Client: A loop proline, flanked by arginines, marks this site on an acyl-CoA thioester hydrolase from Deinococcus. I have a 93-residue minibinder for it.

The target sequence is: MSVSIQTTIRVRYAETDMMGVVHHATYPVWFEVGRTDLMRELGLPYTEIEARGYYLMLSGLNVEYRRAARYDDELTVTTQISAIRSRTVTFIYQVLRGEELVATGETRHITTDKQYRPARMPEDVLKALGG

The starting design is: DAQRMANLLKLILWLDDNPQILASFIAKGGTVTKSEARDVVKLFLKENKIKVSDKDFDFLVSSAHVVLEYDLDYYKKKKEYEKTPEYKAAAAQ

Folding the sequences together gives this model.
Amino acid sequence: MSVSIQTTIRVRYAETDMMGVVHHATYPVWFEVGRTDLMRELGLPYTEIEARGYYLMLSGLNVEYRRAARYDDELTVTTQISAIRSRTVTFIYQVLRGEELVATGETRHITTDKQYRPARMPEDVLKALGG
Amino acid sequence: DAQRMANLLKLILWLDDNPQILASFIAKGGTVTKSEARDVVKLFLKENKIKVSDKDFDFLVSSAHVVLEYDLDYYKKKKEYEKTPEYKAAAAQ
């Protein structure tokens, strides 16, 4: 089973439109916070990955909106790795308000070297990510 | 740039899902030329009905060449290790 993490978000006024509803473009930002938290929980913060000579390059983003979120809602972003291969990592996300599903998402990433060429991560890193 | 990265992702996943491609280069002596990598990318584009600019095609060819060369070298080194006394002793335990 892959590790998951929960990230708490309190919706800020700046994240809403004039109708009080969270902008759809805000969700990818919350996804980034969630995957950053997950990588840190796994002992592989992005700074360590980059120090070892690798980048995770975003190559795909998908968001499904189920319910509106509004200013001052307390949301939980649940983040986990859904697939890990030698040169790719896929994260999935659920945004909840209590038990209510607000949105889901998926991000896909290519691992590269410092020259942005596709690169295979070390085996210890792949194992830590669940591969 | 976004489309370039999406196509690169598709190529990498396609290569992972089509191991017979690497196997064919292993059977032919364990090397891949730039011209052969070009043929692989042409097949990828045809099978997935993808059209790309000449510049993005060249990018995909370079990327495929890098990936295939690495994996062929990895396979070769693994097979040489399997011939060593260290490996044979461990396998016999």

How do they meet?

Consultant: The structures and binding effects here are all computational predictions, with no experimental measurements behind them. That proline, the target's Pro118, touches the binder's Leu8 and Ile12 from helix 1, and its Ser63 and Val67 from helix 4. Helix 1 also lies across the target's strands, and binder aspartates form salt bridges with the target's Arg85 and Arg87.

Client: The binder's Ile12 rests against the target's Ile110 and Pro118. What does I12F do?

Consultant: It is predicted to bind more weakly than the start. The variant has no reliable placement on the target, so the reason is an inference: a rigid ring may be too bulky for the space that isoleucine fills.

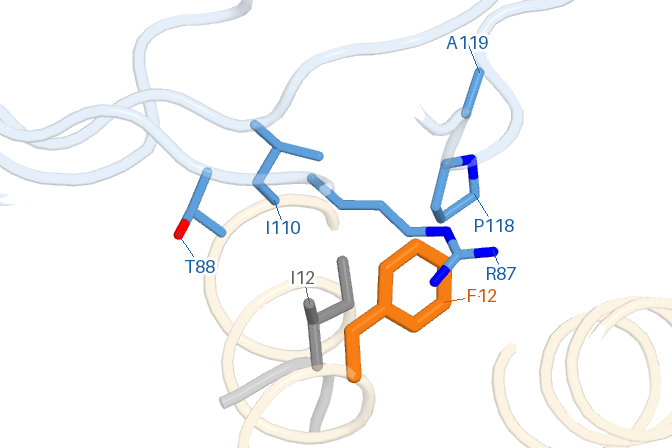
The I12F swap laid onto the earlier pose, near target Ile110 and Pro118, with the old side chain gray, the new one orange and the target's residues blue. Dashes in these pictures mark polar contacts in a single prediction; the text counts only contacts that most of the models share.

Client: In helix 4, the binder's Tyr70 lies against the target's Arg120. How about Y70L?

Consultant: That design is a poorer predicted binder than the start, and its position on the target is uncertain. Perhaps a branched, purely nonpolar side chain is ill suited to a spot beside a charged arginine.

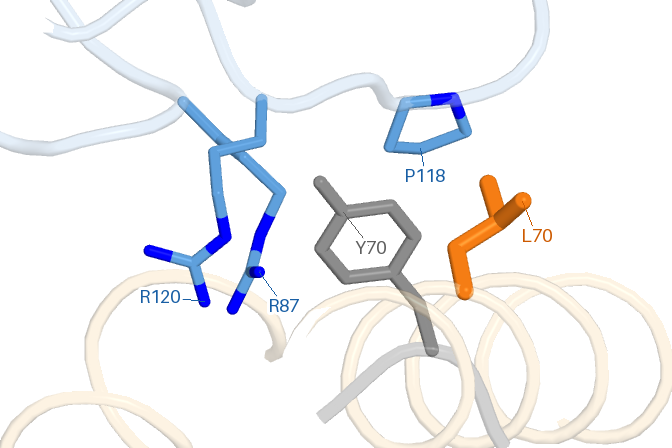
The Y70L swap, with target Arg87, Pro118 and Arg120.

Client: L13Q/D16Q changes two residues of helix 1. Leu13 touches the target's Arg85 and Thr88, and Asp16 has a salt bridge to the same arginine. What happens?

Consultant: The modelled interaction gets weaker, and no dependable pose emerges. One glutamine replaces a hydrophobic side chain and the other removes a negative charge. Either could matter, but their effects can't be separated here.

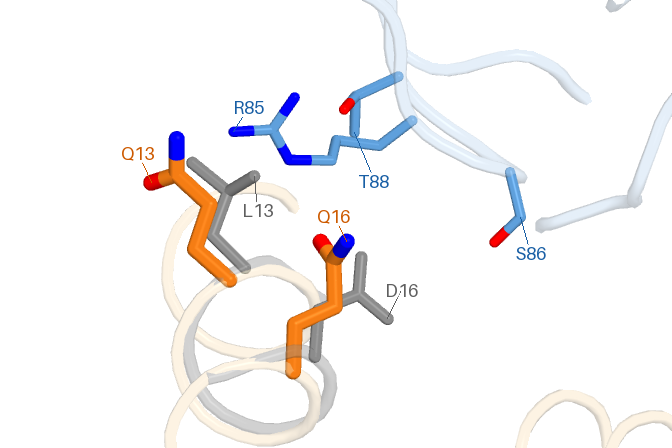
The L13Q/D16Q swaps, with target Arg85, Ser86 and Thr88.

Client: Asp71, in the binder's helix 4, pairs with the target's Arg87. What about D71L?

Consultant: It is predicted to destabilize the complex. The new contacts are uncertain, but leucine cannot form a salt bridge, so it probably leaves that arginine short of a partner.

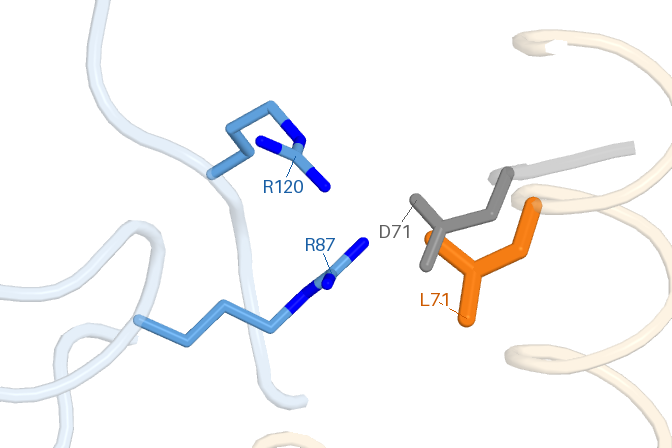
The D71L swap superimposed on the earlier pose, beside target Arg87 and Arg120.

Client: Helix 1 has another salt bridge, from the binder's Asp17 to the target's Arg85. How does D17K fare?

Consultant: By the model, it is less likely to bind than the start. It settles into no clear arrangement. Reversing the charge plausibly turns an attraction to the arginine into a repulsion.

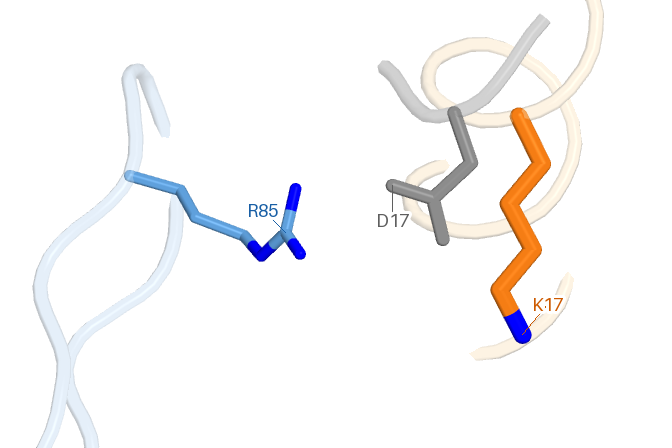
The D17K swap, with target Arg85.

Client: And D17Y, replacing that same partner of the target's Arg85 with an aromatic residue?

Consultant: This too is predicted to bind more weakly, again without a trustworthy pose. Tyrosine can stack against arginine, but like lysine it lacks the negative charge. Losing the salt bridge is the simplest explanation for both results.

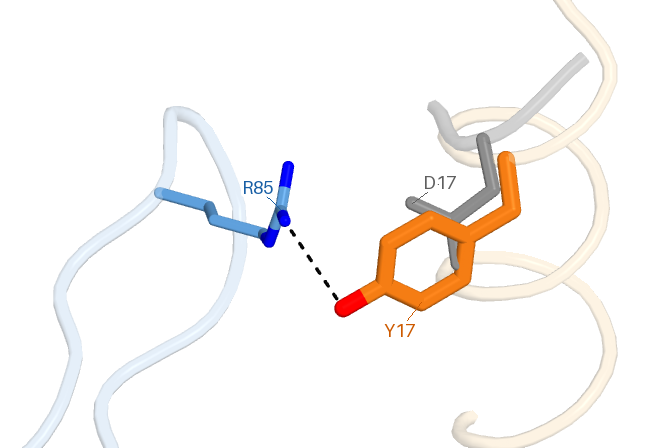
The D17Y swap, with target Arg85.

Client: What if D71W puts a ring where the binder's Asp71 meets the target's Arg87?

Consultant: The result is a poorer predicted binder than the start, and where the tryptophan would sit is unclear. Leucine and tryptophan differ greatly in size and shape, which suggests that the missing carboxylate is their shared problem.

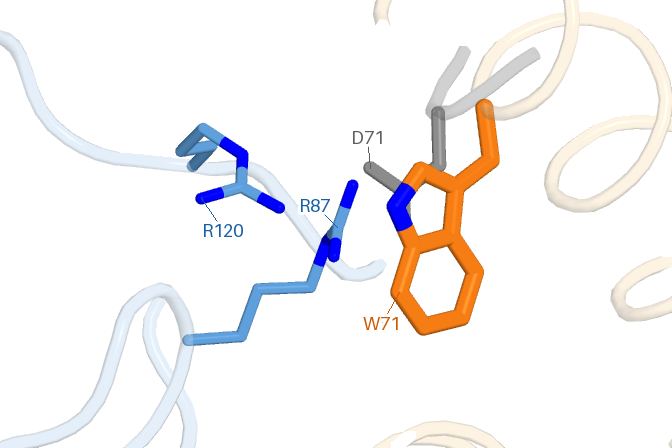
The D71W swap laid onto the earlier pose, near target Arg87 and Arg120.

Client: In A6R/P19A, the binder's Ala6 in helix 1 only grazes the target's Ser59, and its Pro19 in helix 2 has no lasting contact. What changes?

Consultant: Predicted binding stays about the same. The new Arg6 still just brushes that serine, and Ala19 makes no consistent contact, so both positions seem peripheral. Neither swap is kept, and the start remains the best design so far.

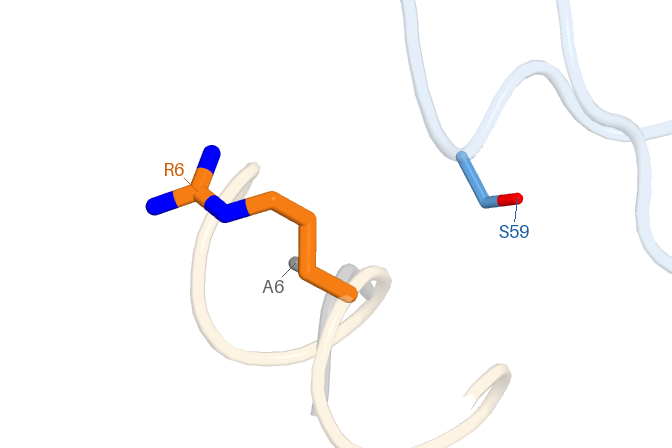
The A6R swap, with target Ser59.

Client: Val67, in the binder's helix 4, sits against the target's Arg87 and Pro118. What does V67E give?

Consultant: The modelled interaction gets weaker, with no well-defined pose. Although an arginine is nearby, this position also lies against a proline ring. A compact nonpolar side chain probably fits there better than a longer, charged one.

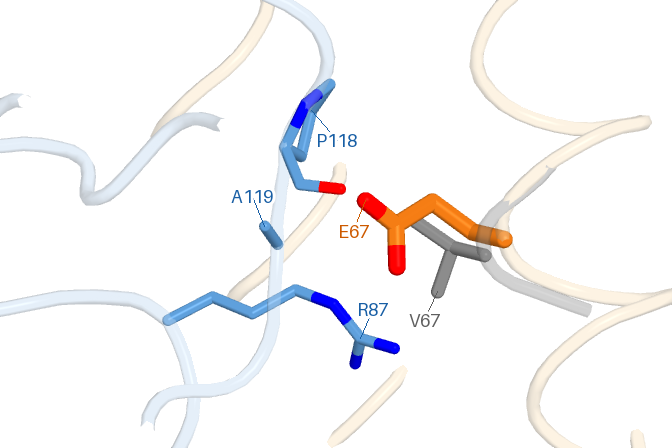
The V67E swap placed on the earlier pose, with target Arg87, Pro118 and Ala119.

Client: One turn away, the binder's Ser63 also touches the target's Pro118. What about S63N?

Consultant: It is predicted to bind more tightly, and becomes the best design so far. Asn63 keeps the proline contact, while elsewhere the binder's Asp16 loses its salt bridge to the target's Arg85. The larger amide may fit more snugly against the loop, but the contacts don't really explain the gain.

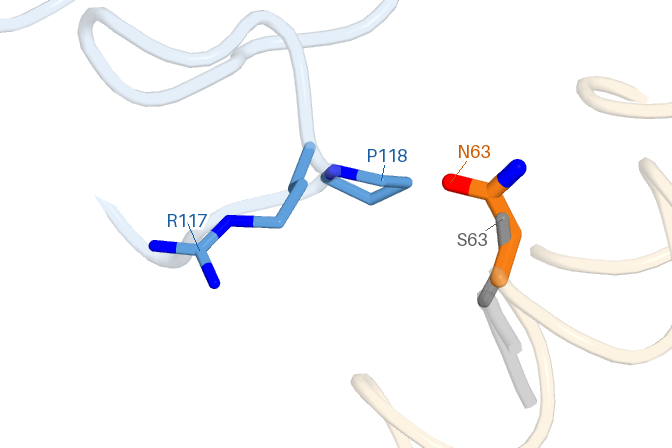
The S63N swap, with target Arg117 and Pro118.

Client: With S63N carried forward, the binder's Leu13 still touches the target's Arg85 and Thr88, and its Asp16 hydrogen bonds to the target's Ser86. How does L13M/D16N do?

Consultant: It is a far poorer predicted binder, and cannot be placed with confidence. Methionine is more flexible than leucine, and asparagine lacks aspartate's charge, so the packing or the hydrogen bond may suffer. These swaps look conservative, yet the pair is costly, and neither can be blamed alone.

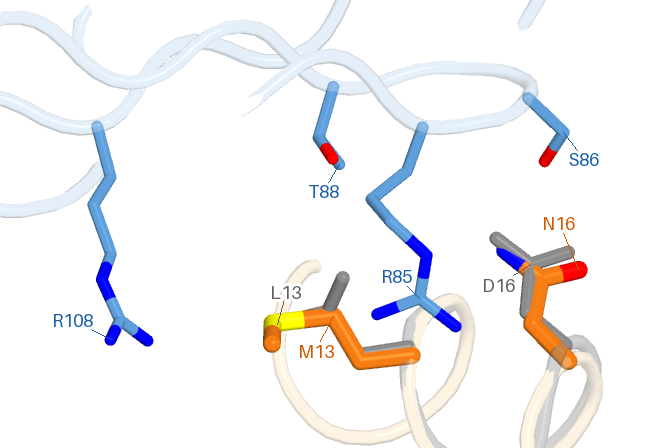
The L13M/D16N swaps laid onto the earlier pose, with target Arg85, Ser86, Thr88 and Arg108.

Client: Back to the binder's Tyr70, against the target's Arg120. What does Y70N do?

Consultant: The modelled interaction is about as strong as with S63N alone. Asn70 makes only glancing contact with the target's Arg87 and Pro118, and the binder's Leu9 picks up a contact with the target's Ser59. So the ring seems dispensable here. Polarity may be why asparagine is tolerated where leucine isn't, though the two are made in different backgrounds. The swap is not kept.

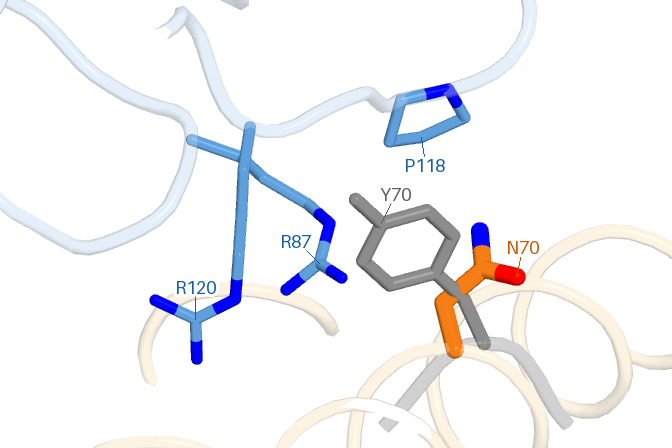
The Y70N swap, with target Arg87, Pro118 and Arg120.

Client: Leu9, in the binder's helix 1, lies on the target's strands, touching Thr88, Arg108 and Ile110. What happens with L9E?

Consultant: That design is predicted to bind far more tightly, making L9E/S63N the best design so far. Glu9 forms a salt bridge with the target's Arg108 and a hydrogen bond with its Ser59, while nestling against both and against Ile110. Its methylene groups probably preserve some of leucine's packing, while its carboxylate satisfies polar partners that leucine cannot.

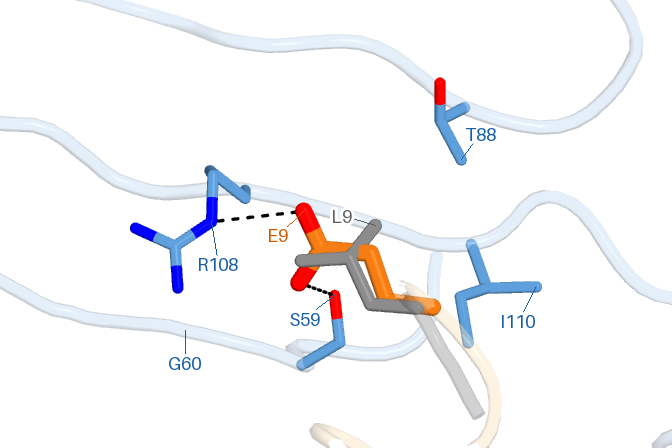
The L9E swap, with target Ser59, Thr88, Arg108 and Ile110.

Client: The binder's Ile12 now touches the target's Arg87, Ile110 and Pro118, while Val32, in a binder loop, has no regular contact. What about I12V/V32I?

Consultant: By the model, it is about equally likely to bind, so neither swap goes forward. Val12 keeps the arginine and proline contacts but loses the target's Ile110, and Ile32 stays out of the interface. Position 12 seems to accept a slightly smaller side chain more readily than a large ring.

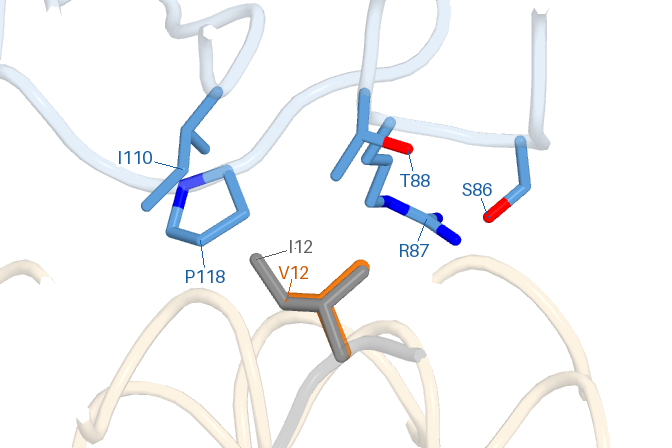
The I12V swap, with target Arg87, Ile110 and Pro118.

Client: And V67L, where the binder's valine meets the target's Arg87 and Pro118?

Consultant: It is predicted to destabilize the complex relative to L9E/S63N. Leu67 retains the arginine but loses the proline, and the binder's Val66 no longer touches the target's Arg117. The longer side chain may nudge helix 4 away from that loop. Together with the glutamate result, this suggests a space sized for valine.

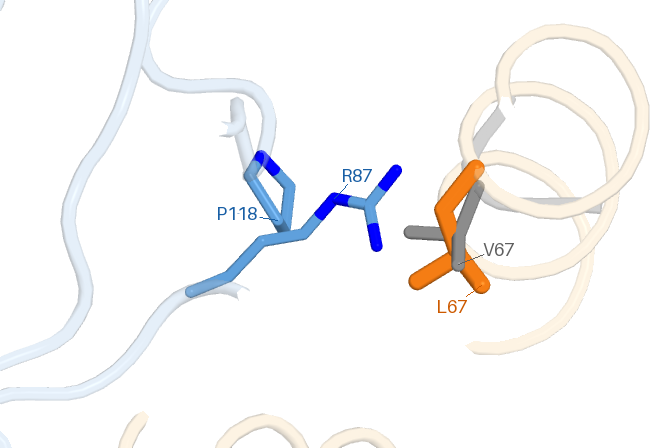
The V67L swap, with target Arg87 and Pro118.

Client: V66Y/Y74Q changes two residues of helix 4. Val66 leans on the target's Arg117, and Tyr74 scarcely reaches the target's Glu123. How does it compare?

Consultant: The modelled interaction gets stronger, so this is now the best design so far. Tyr66 keeps the arginine contact and adds a hydrogen bond to the target's Asp113, while Gln74 has no persistent contact. That bond is a plausible reason, but neither swap appears alone, so the credit stays with the pair.

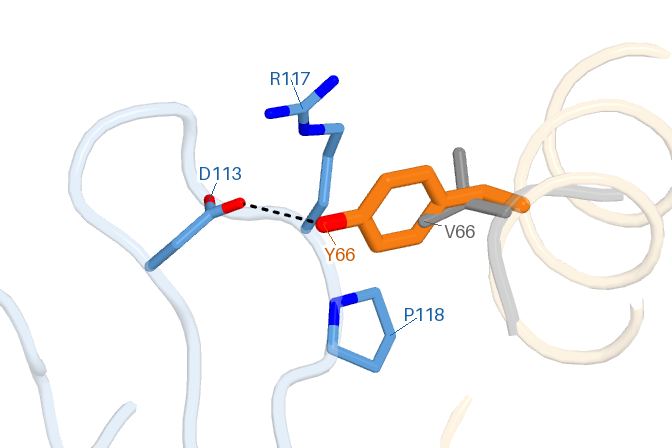
The V66Y swap, with target Asp113, Arg117 and Pro118.

Client: Which design is best overall?

Consultant: L9E/S63N/V66Y/Y74Q. It is a far better predicted binder than the start, and its interface is modelled with confidence.

Its sequence is: DAQRMANLEKLILWLDDNPQILASFIAKGGTVTKSEARDVVKLFLKENKIKVSDKDFDFLVSNAHYVLEYDLDQYKKKKEYEKTPEYKAAAAQ

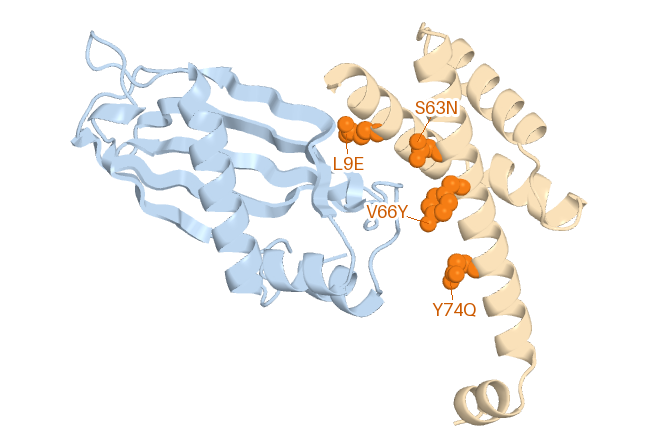
The whole final complex, with the target pale blue, the binder pale orange and the side chains of L9E/S63N/V66Y/Y74Q as orange spheres.

Client: So what does this target want from a binder?

Consultant: The predictions favor a closely fitted nonpolar center surrounded by acidic and polar groups. In helix 1, the binder's Leu8 and Ile12 cover the target's Ile110 and Pro118, with Met5 against the target's Ser59 and Leu13 against its Arg85 and Thr88. From helix 4, asparagine at 63 and a compact valine at 67 meet the same proline.

Around that center, they favor acids facing the target's arginines: binder Glu9 with Arg108, binder Asp17 with Arg85, and binder Asp71 with Arg87 and Arg120. Hydrogen bonds complete the interface, from the binder's Asp16 to the target's Ser86, and from its Tyr66, introduced along with Gln74, to the target's Asp113.

On the binder, the predictions argue against removing the acids at 17 or 71, replacing Leu13 and Asp16 together, or putting a bulky ring at 12, a longer side chain at 67 or leucine at 70. A nearby arginine is not enough to justify an acid: glutamate is favored at 9, where it reaches polar partners and still packs, but disfavored at 67, against the proline.